# Varying an antibody Fv against a nitroreductase

A tyrosine on a short helix marks the site studied here, a patch of helix, strand and charged loops on a nitroreductase from Actinomycetes.

Target sequence: MKRIRRKGGGKLMGMNALVLTTTGRKSGEPRESPVGWFPGQDGSWIIVASAAGAAKNPAWYYNLSAHPDKAQVQIGSRKVDVVAEQLHGEERIGAWRQITTAAPRFAQYQVKTDRELPIIRLIPRSPD

Starting Fv: VH: QVQLQESGPGLVKPSQTLSLTCSFSGFSLNSIGHRVGWIRQPSGKGLEWLAYILLGDDKAYNPSLKSRLTISKDTSKNQVSLKITSVTAADTAVYFCARDYQRYIDYWGQGTLVTVSS VL: DIQMTQSTSSLSASVGDRVTITCRASQRISNNLAWYQQKPGKAVKLLIYYANRLQSGVPSRFSGSGSGTDYTLTISSLQQEDFATYFCQQSYSDAVTFGQGTKLEIK

Computed backbone of the complex, before any changes:
């Protein structure tokens, strides 16, 4: 996480990475996680709740479920408040194609688990 | 597209347990931002939130009623259930199932009347 | 618990009138406020979310305003189908609460 913040952004396992801050679903405390990202529409970020193909979703997925509007992205010194949205249907299909084309190891993560890996769009908060 | 349908007993005797079921379609509780919950309205009175359930067994209850409420889900059937123990006449109301998305209730069921009468 | 107060329980108005309904929270809620419409025997309908954002399919004569603890719903030119009870609701805390409702009646 230090490298992602201090060097104007960084990479995690050869991918562009961000620090995702979520609000703990029970505690309400901020929780930070390093997450690889892909470009989304209109300046949004796409992230995958892969946990490297583990059987369970990562903790930040459940934190976003409880507090989808209390999240922040940090890339380098840039911090942006975001709202989380999960992709479904045709939108998910298209996103999955782009993800696995750019980072083929995500297809291997999907093979390792019976759960469909959630694809999340992090949307910058709109002006007032 | 989003639909919610309440099912309940109609009449319940005092001290018994009230059981309600909500069947829903057009969305999944296995997705962030979605909650399914229960709101009730006694005749001629306002709305009272009872409980929500979301993915990962997370639940929230109205604090004044928490000791009497149990919410559960069957994700495979797209159903959410509510139990209220030790009912009295004060529990007579129309009970609504509702979908909350991104913390705003955008779809409500038609409601089902439950009368508690000795 | 955050208490939501609608000080007016009923209003009488005529078609074409401009109507304002108020809602007060017991603490600041950072615009985490929604407005709902209920007609007798019907499911409740979301009108306004996040204090001032119009829900899809809701006529533009409805608008929301306010901040902090004080919020309003405005109907700019009342129509016959707008006679209903209106509730505010805070979503700031995990314990959701509603205002008592304001019944809008035809004069």
């Amino acid at each position: 996480m230090k490298r992602i913040r201090r060097k104007g952004g960084g990479k995690l396992m050869g991918m562009n990475a961000l620090v995702l801050t979520t609000t703990g679903r029970k505690s309400g405390e901020p929780r930070e996680s390093p997450v690889g990202w892909f470009p989304g529409q209109d300046g949004s970020w796409i992230i995958v709740a892969s946990a490297a193909g583990a059987a369970k979703n990562p903790a930040w997925y459940y934190n976003l479920s409880a507090h989808p509007d209390k999240a922040q992205v940090q890339i380098g010194s840039r911090k942006v408040d975001v709202v989380a949205e999960q992709l479904h249907g045709e939108e998910r299909i298209g996103a999955w194609r782009q993800i696995t084309t750019a980072a083929p190891r995500f297809a291997q993560y999907q093979v390792k688990t019976d759960r469909e890996l959630p694809i999340i769009r992090l949307i910058p908060r709109s002006p007032d | 597209q989003v639909q919610l349908q309440e099912s309940g007993p109609g009449l319940v005797k005092p001290s018994q347990t009230l059981s309600l079921t909500c069947s829903f379609s057009g969305f999944s509780l296995n997705s962030i931002g979605h909650r399914v919950g229960w709101i009730r309205q006694p005749s001629g009175k306002g709305l009272e939130w009872l409980a929500y359930i979301l993915l990962g067994d997370d639940k929230a209850y109205n604090p004044s009623l928490k000791s009497r409420l149990t919410i559960s889900k069957d994700t495979s059937k797209n159903q959410v259930s509510l139990k209220i123990t030790s009912v009295t006449a004060a529990d007579t109301a129309v009970y609504f199932c509702a979908r909350d998305y991104q913390r705003y209730i955008d779809y409500w069921g038609q409601g089902t009347l439950v009368t508690v009468s000795s | 618990d955050i208490q939501m107060t609608q000080s007016t329980s009923s209003l009488s108005a005529s078609v074409g009138d401009r109507v304002t309904i108020t809602c007060r929270a017991s603490q600041r809620i950072s615009n985490n406020l929604a407005w709902y419409q209920q007609k007798p025997g019907k499911a409740v309908k979301l009108l306004i979310y996040y204090a001032n954002r119009l829900q899809s399919g809701v006529p533009s004569r409805f608008s929301g305003s306010g901040s902090g603890t004080d919020y309003t719903l405005t109907i700019s030119s009342l129509q016959q189908e707008d006679f209903a009870t209106y509730f505010c609701q805070q979503s700031y805390s995990d314990a959701v609460t509603f205002g008592q409702g304001t019944k809008l009646e035809i004069k």

All structures and effects came from computation, and none was measured by experiment. Each step made one substitution in the working design, meaning the best variant so far. Binder residues are marked VH or VL and numbered sequentially along each chain; unmarked residues belong to the target.

## Step 1: VH L54Y

The VH L54Y variant was predicted to bind less strongly than the starting design. VH Leu54, in CDR-H2, had rested against Ser65 and Ala66 on the target helix. The tyrosine variant could not be placed reliably, so crowding by the larger ring was only a possible explanation.

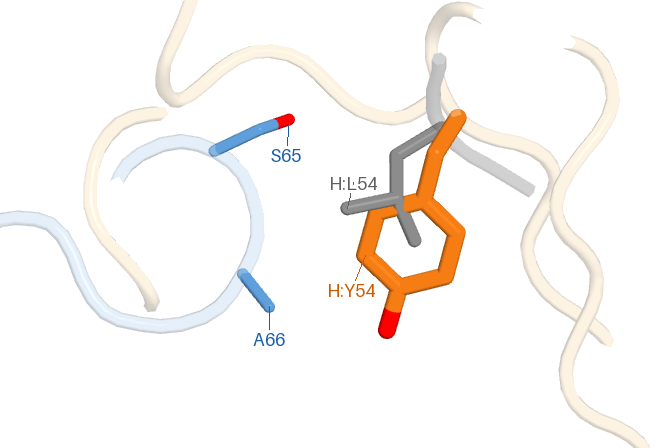
VH L54Y, with the old side chain in gray, the new one in orange, and target Ser65 and Ala66 in blue. These views use one predicted model apiece and draw its polar contacts as dashes; the text follows the consensus of the predictions, so the two can differ.

## Step 2: VH N30H

Predicted affinity following VH N30H turned out lower. VH Asn30, in CDR-H1, had hydrogen-bonded through its backbone to Tyr61. Histidine has the same backbone atoms, and its variant gave no dependable model of the complex, leaving the loss unexplained.

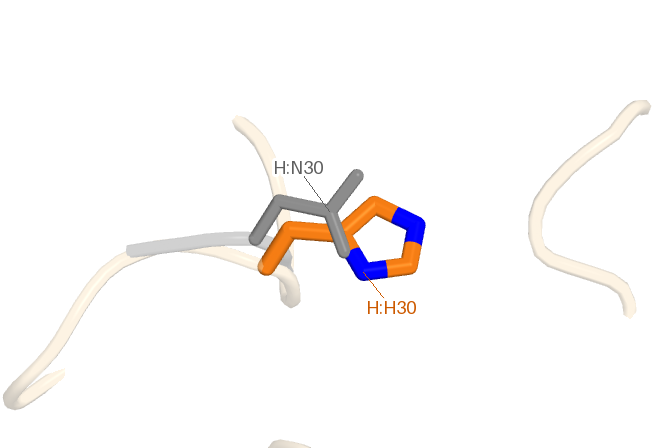
VH N30H, with no target residue near enough to be drawn.

## Step 3: VH L55F

Once VH L55F was in the sequence, computed affinity fell. VH Leu55 of CDR-H2 had nestled against Tyr61, Tyr62 and Ser65. Phenylalanine can pair well with tyrosines, but here the binding geometry became uncertain. A rigid, flat ring may have fitted poorly where a branched aliphatic chain had sat.

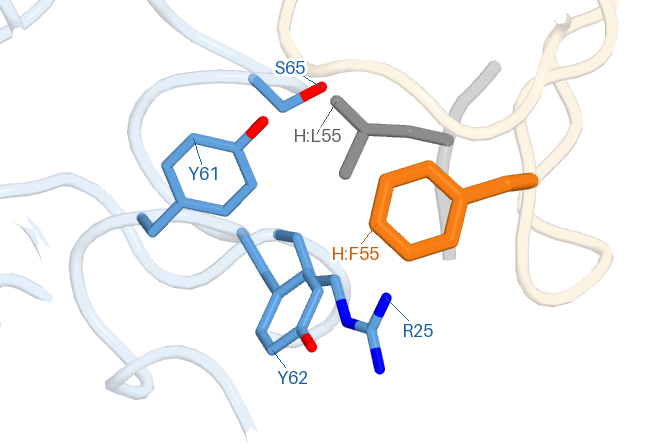
VH L55F beside target Arg25, Tyr61, Tyr62 and Ser65.

## Step 4: VH I32L

The binder with VH I32L was expected to bind less avidly than the working design. VH Ile32, in CDR-H1, had lain between the helix (Tyr61, Leu64, Ser65) and the strands (Ala84, Glu85, Gln86, Ile120), its backbone hydrogen-bonded to Gln86. Leucine yielded no trustworthy placement. Since these side chains differ only in branching, the pocket probably selected for shape as well as hydrophobicity.

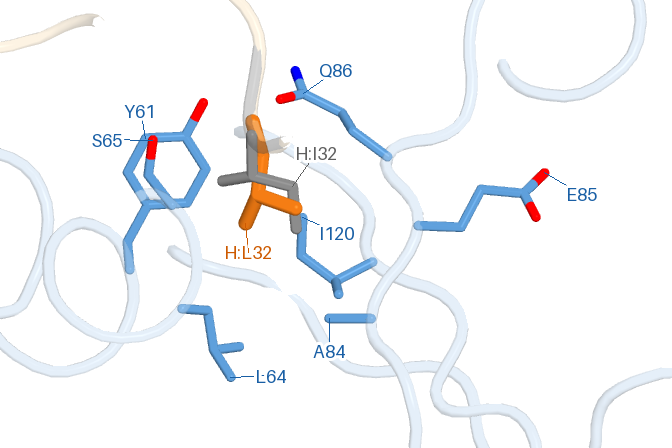
VH I32L among target Tyr61, Leu64, Ser65, Ala84, Glu85, Gln86 and Ile120.

## Step 5: VH G33Y

When VH G33Y was assessed, modelled binding was weaker. VH Gly33, in CDR-H1, had only grazed Ser65 and Pro68. Such light contact need not mean spare room: the tyrosine variant found no convincing fit, perhaps because the loop needed glycine's small size or backbone freedom.

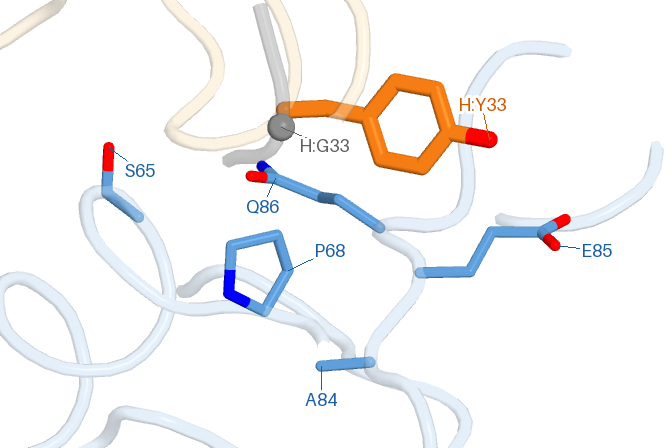
VH G33Y laid onto the earlier design's pose, near target Ser65, Pro68, Ala84, Glu85 and Gln86.

## Step 6: VH A60Y

Predicted affinity following VH A60Y came out higher. VH Ala60, in CDR-H2, had made no lasting contact, whereas tyrosine hydrogen-bonded to the backbone of Arg25. Its long, hydroxyl-tipped side chain apparently bridged a gap, outweighing the loss of packing between VH Leu54 and Ser65. The substitution joined the working design.

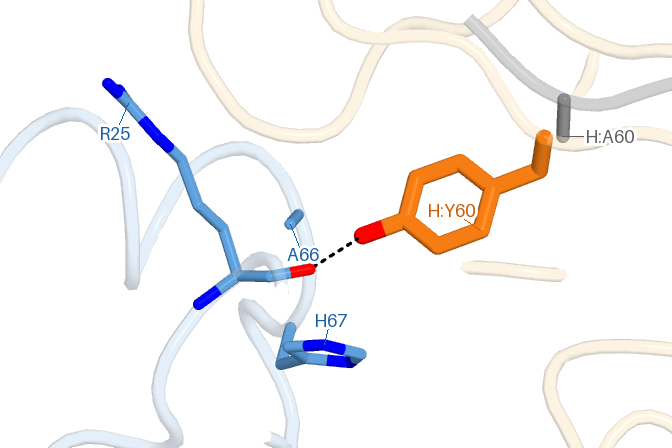
VH A60Y near target Arg25, Ala66 and His67.

## Step 7: VH Y60L

With VH Y60L in place, computed affinity dropped. Leucine, shorter and without a hydroxyl, lost the bond to Arg25 and formed no stable contact of its own. VH Arg103 also lost a hydrogen bond to the Ala66 backbone. Hydrophobic bulk alone seemed insufficient, and tyrosine stayed.

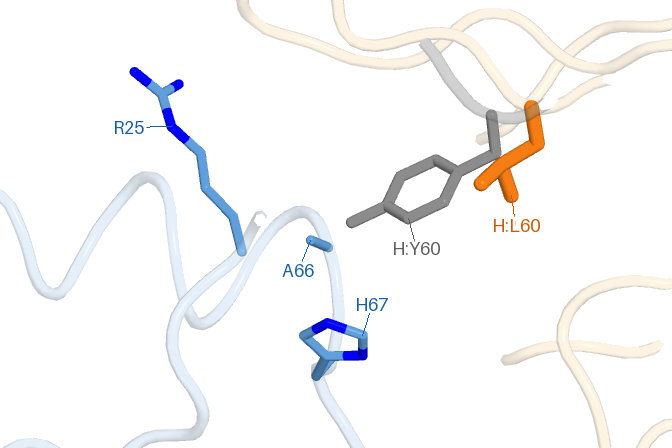
VH Y60L near target Arg25, Ala66 and His67.

## Step 8: VH N30W

The binder carrying VH N30W was expected to bind far less avidly. In the working design, VH Asn30 now merely brushed Tyr61 and Gln86, yet tryptophan left the complex without a reliable arrangement. Together with the histidine result, this suggested that aromatic rings suited this part of CDR-H1 poorly.

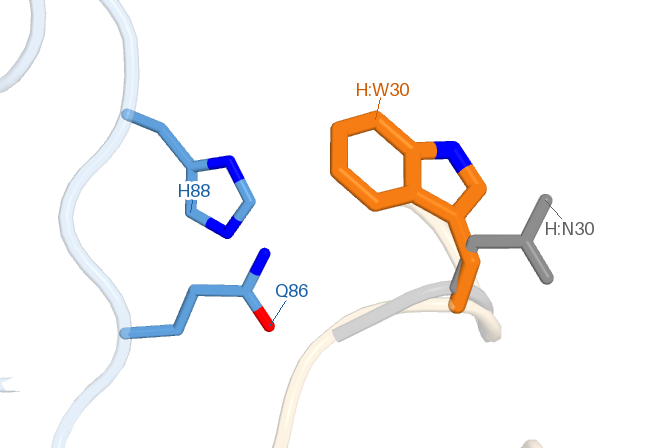
VH N30W beside target Gln86 and His88.

## Step 9: VH R103K

The VH R103K variant was predicted to bind more strongly than the working design. VH Arg103, in CDR-H3, had bonded to the Ala66 backbone and leaned on Asp69. Lysine gave up that bond but packed against both His67 and Asp69, forming a hydrogen bond with the former and a salt bridge with the latter.

Both side chains lay near the like charge of Lys70, so the gain probably came from the shorter lysine placing its charge better. It was carried forward.

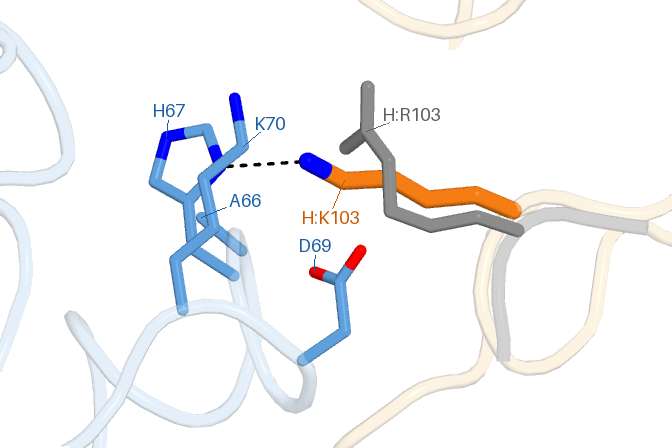
VH R103K with target Ala66, His67, Asp69 and Lys70.

## Step 10: VH K103S

Computed affinity after VH K103S turned out lower. Serine hydrogen-bonded to Asp69, but the salt bridge and the His67 contacts disappeared, and new packing of VL Tyr50 against Arg125 did not compensate. The position appeared to reward both reach and positive charge, and lysine remained.

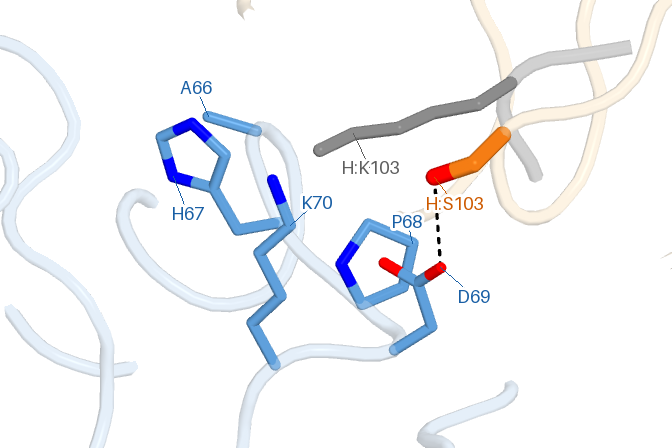
VH K103S with target Ala66, His67, Pro68, Asp69 and Lys70.

## Step 11: VH G33A

Once VH G33A was introduced, predicted affinity fell sharply. Adding just a methyl group where glycine had skimmed Ser65 and Pro68 left no credible bound structure. This supported a need for glycine itself, although the contacts did not explain why alanine cost more than tyrosine had.

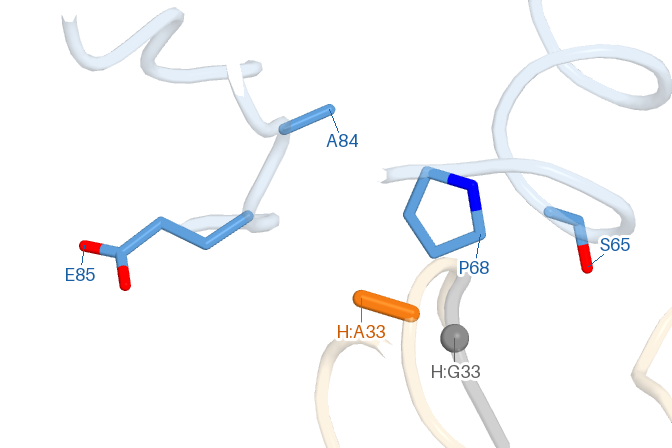
VH G33A near target Ser65, Pro68, Ala84 and Glu85.

## Step 12: VL N32S

The binder with VL N32S was expected to bind about as avidly as the working design. VL Asn32, in CDR-L1, had scarcely reached Asp69, and serine made no persistent contact. There was apparently little to lose, and asparagine was retained.

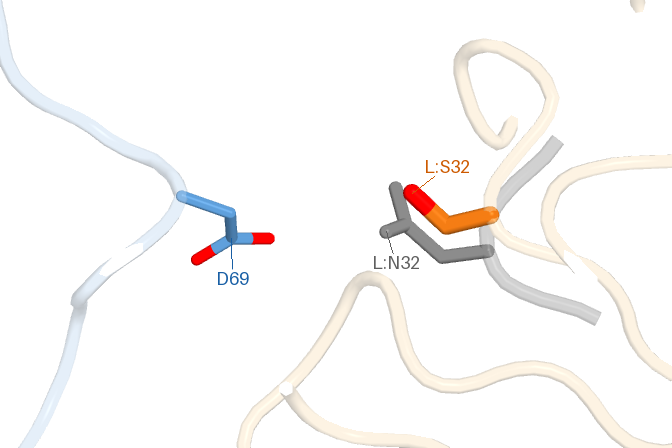
VL N32S beside target Asp69.

## Step 13: VH Q102V

Assessed against the working design, the VH Q102V variant showed far weaker modelled binding. VH Gln102, in CDR-H3, had packed against Pro68 and hydrogen-bonded to the Ala84 backbone. Valine preserved the packing but lacked the bond, suggesting that the long amide side chain was an important tie to the strand.

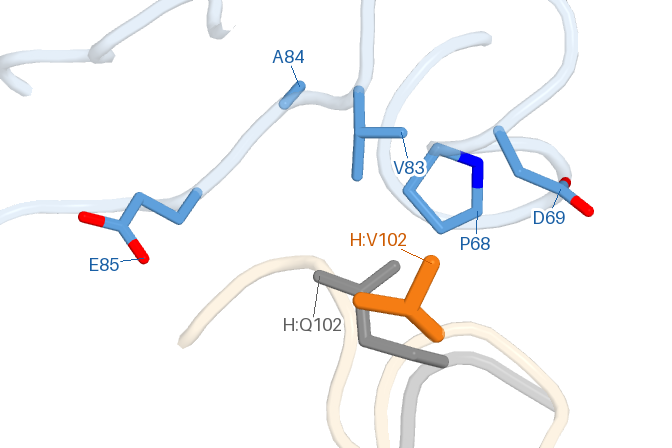
VH Q102V with target Pro68, Asp69, Val83, Ala84 and Glu85.

## Step 14: VH S31T

Predicted affinity following VH S31T was lower. VH Ser31, in CDR-H1, had hydrogen-bonded to His88. Threonine bonded to both His88 and Gln86, and VL Tyr50 gained packing against Arg125. These contacts did not explain the decline, though the added methyl may have strained the loop. Serine stayed.

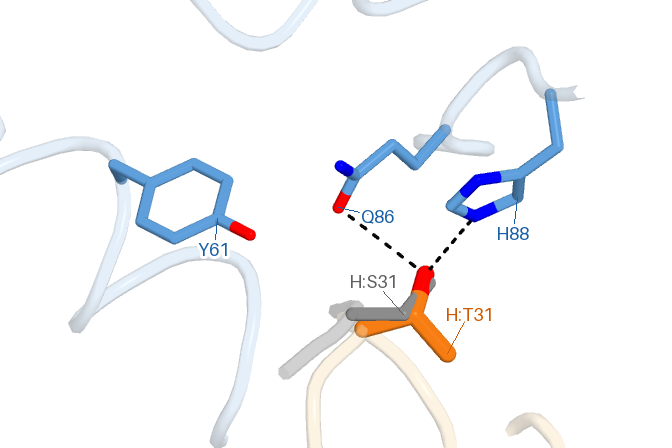
VH S31T near target Tyr61, Gln86 and His88.

## Step 15: VL Y50K

With VL Y50K in the sequence, computed affinity was essentially unchanged. VL Tyr50, in CDR-L2, had hydrogen-bonded to Arg125 and Asp128 and rested against the latter, while lysine engaged neither consistently. These contacts near the end of the target chain probably contributed little. The working design kept tyrosine.

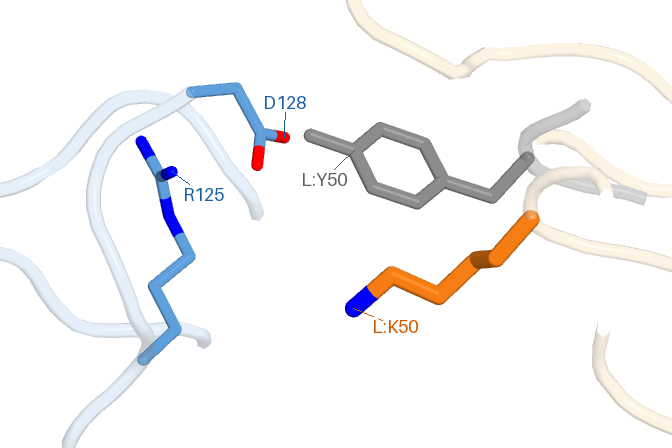
VL Y50K beside target Arg125 and Asp128.

## Step 16: VL N32Y

The binder with VL N32Y was expected to bind more avidly than the working design. Where asparagine had hardly met Asp69, tyrosine lay against it and formed a hydrogen bond. Its length seemingly closed a distance that neither asparagine nor serine could span, and the substitution was kept.

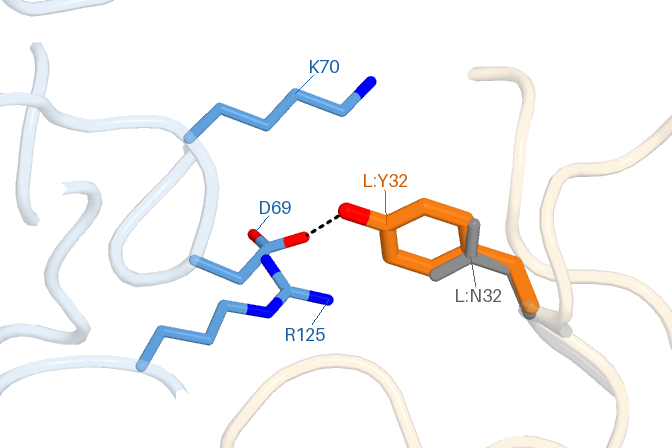
VL N32Y with target Asp69, Lys70 and Arg125.

## The resulting design

The best design overall combined VH A60Y/R103K with VL N32Y. It was predicted to bind far better than the start, with moderate confidence in the modelled interface.

Final Fv: VH: QVQLQESGPGLVKPSQTLSLTCSFSGFSLNSIGHRVGWIRQPSGKGLEWLAYILLGDDKYYNPSLKSRLTISKDTSKNQVSLKITSVTAADTAVYFCARDYQKYIDYWGQGTLVTVSS VL: DIQMTQSTSSLSASVGDRVTITCRASQRISNYLAWYQQKPGKAVKLLIYYANRLQSGVPSRFSGSGSGTDYTLTISSLQQEDFATYFCQQSYSDAVTFGQGTKLEIK

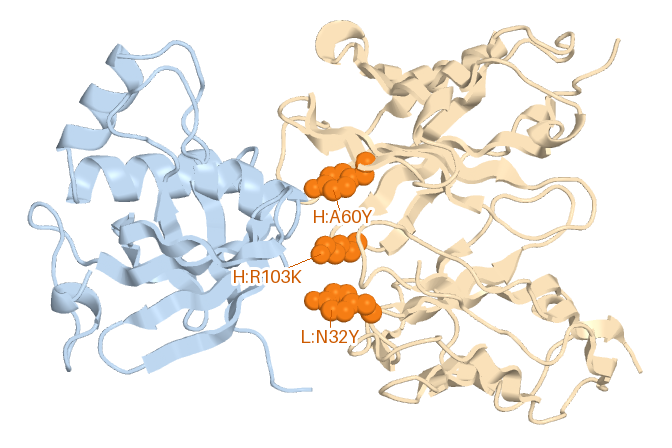
The whole final complex, with the target in pale blue, the binder in pale orange, and the side chains that differ from the start as orange spheres.

## What this target wants from a binder

At the core, the predictions favored close-fitting aliphatic side chains: VH Ile32 between helix and strands, and VH Leu54 and VH Leu55 along the helix. They also favored a compact CDR-H1, with VH Asn30, VH Ser31 bonded to His88, and VH Gly33, whose backbone bonded to that of Ser65 in the final model.

Around that core, they favored polar groups with the reach to meet a partner: VH Tyr60 for the Arg25 backbone, VH Gln102 for the Ala84 backbone, and VH Lys103 and VL Tyr32 for Asp69. VH Asp58 formed a salt bridge with Arg25 but was never varied, while VL position 50 accepted either tyrosine or lysine.

The predictions argued against aromatic rings at VH positions 30, 54 and 55, added or shifted branching at VH 31 and 32, and replacing VH Gly33. They likewise disfavored side chains too short or too nonpolar to keep the bonds made at VH 60, 102 and 103.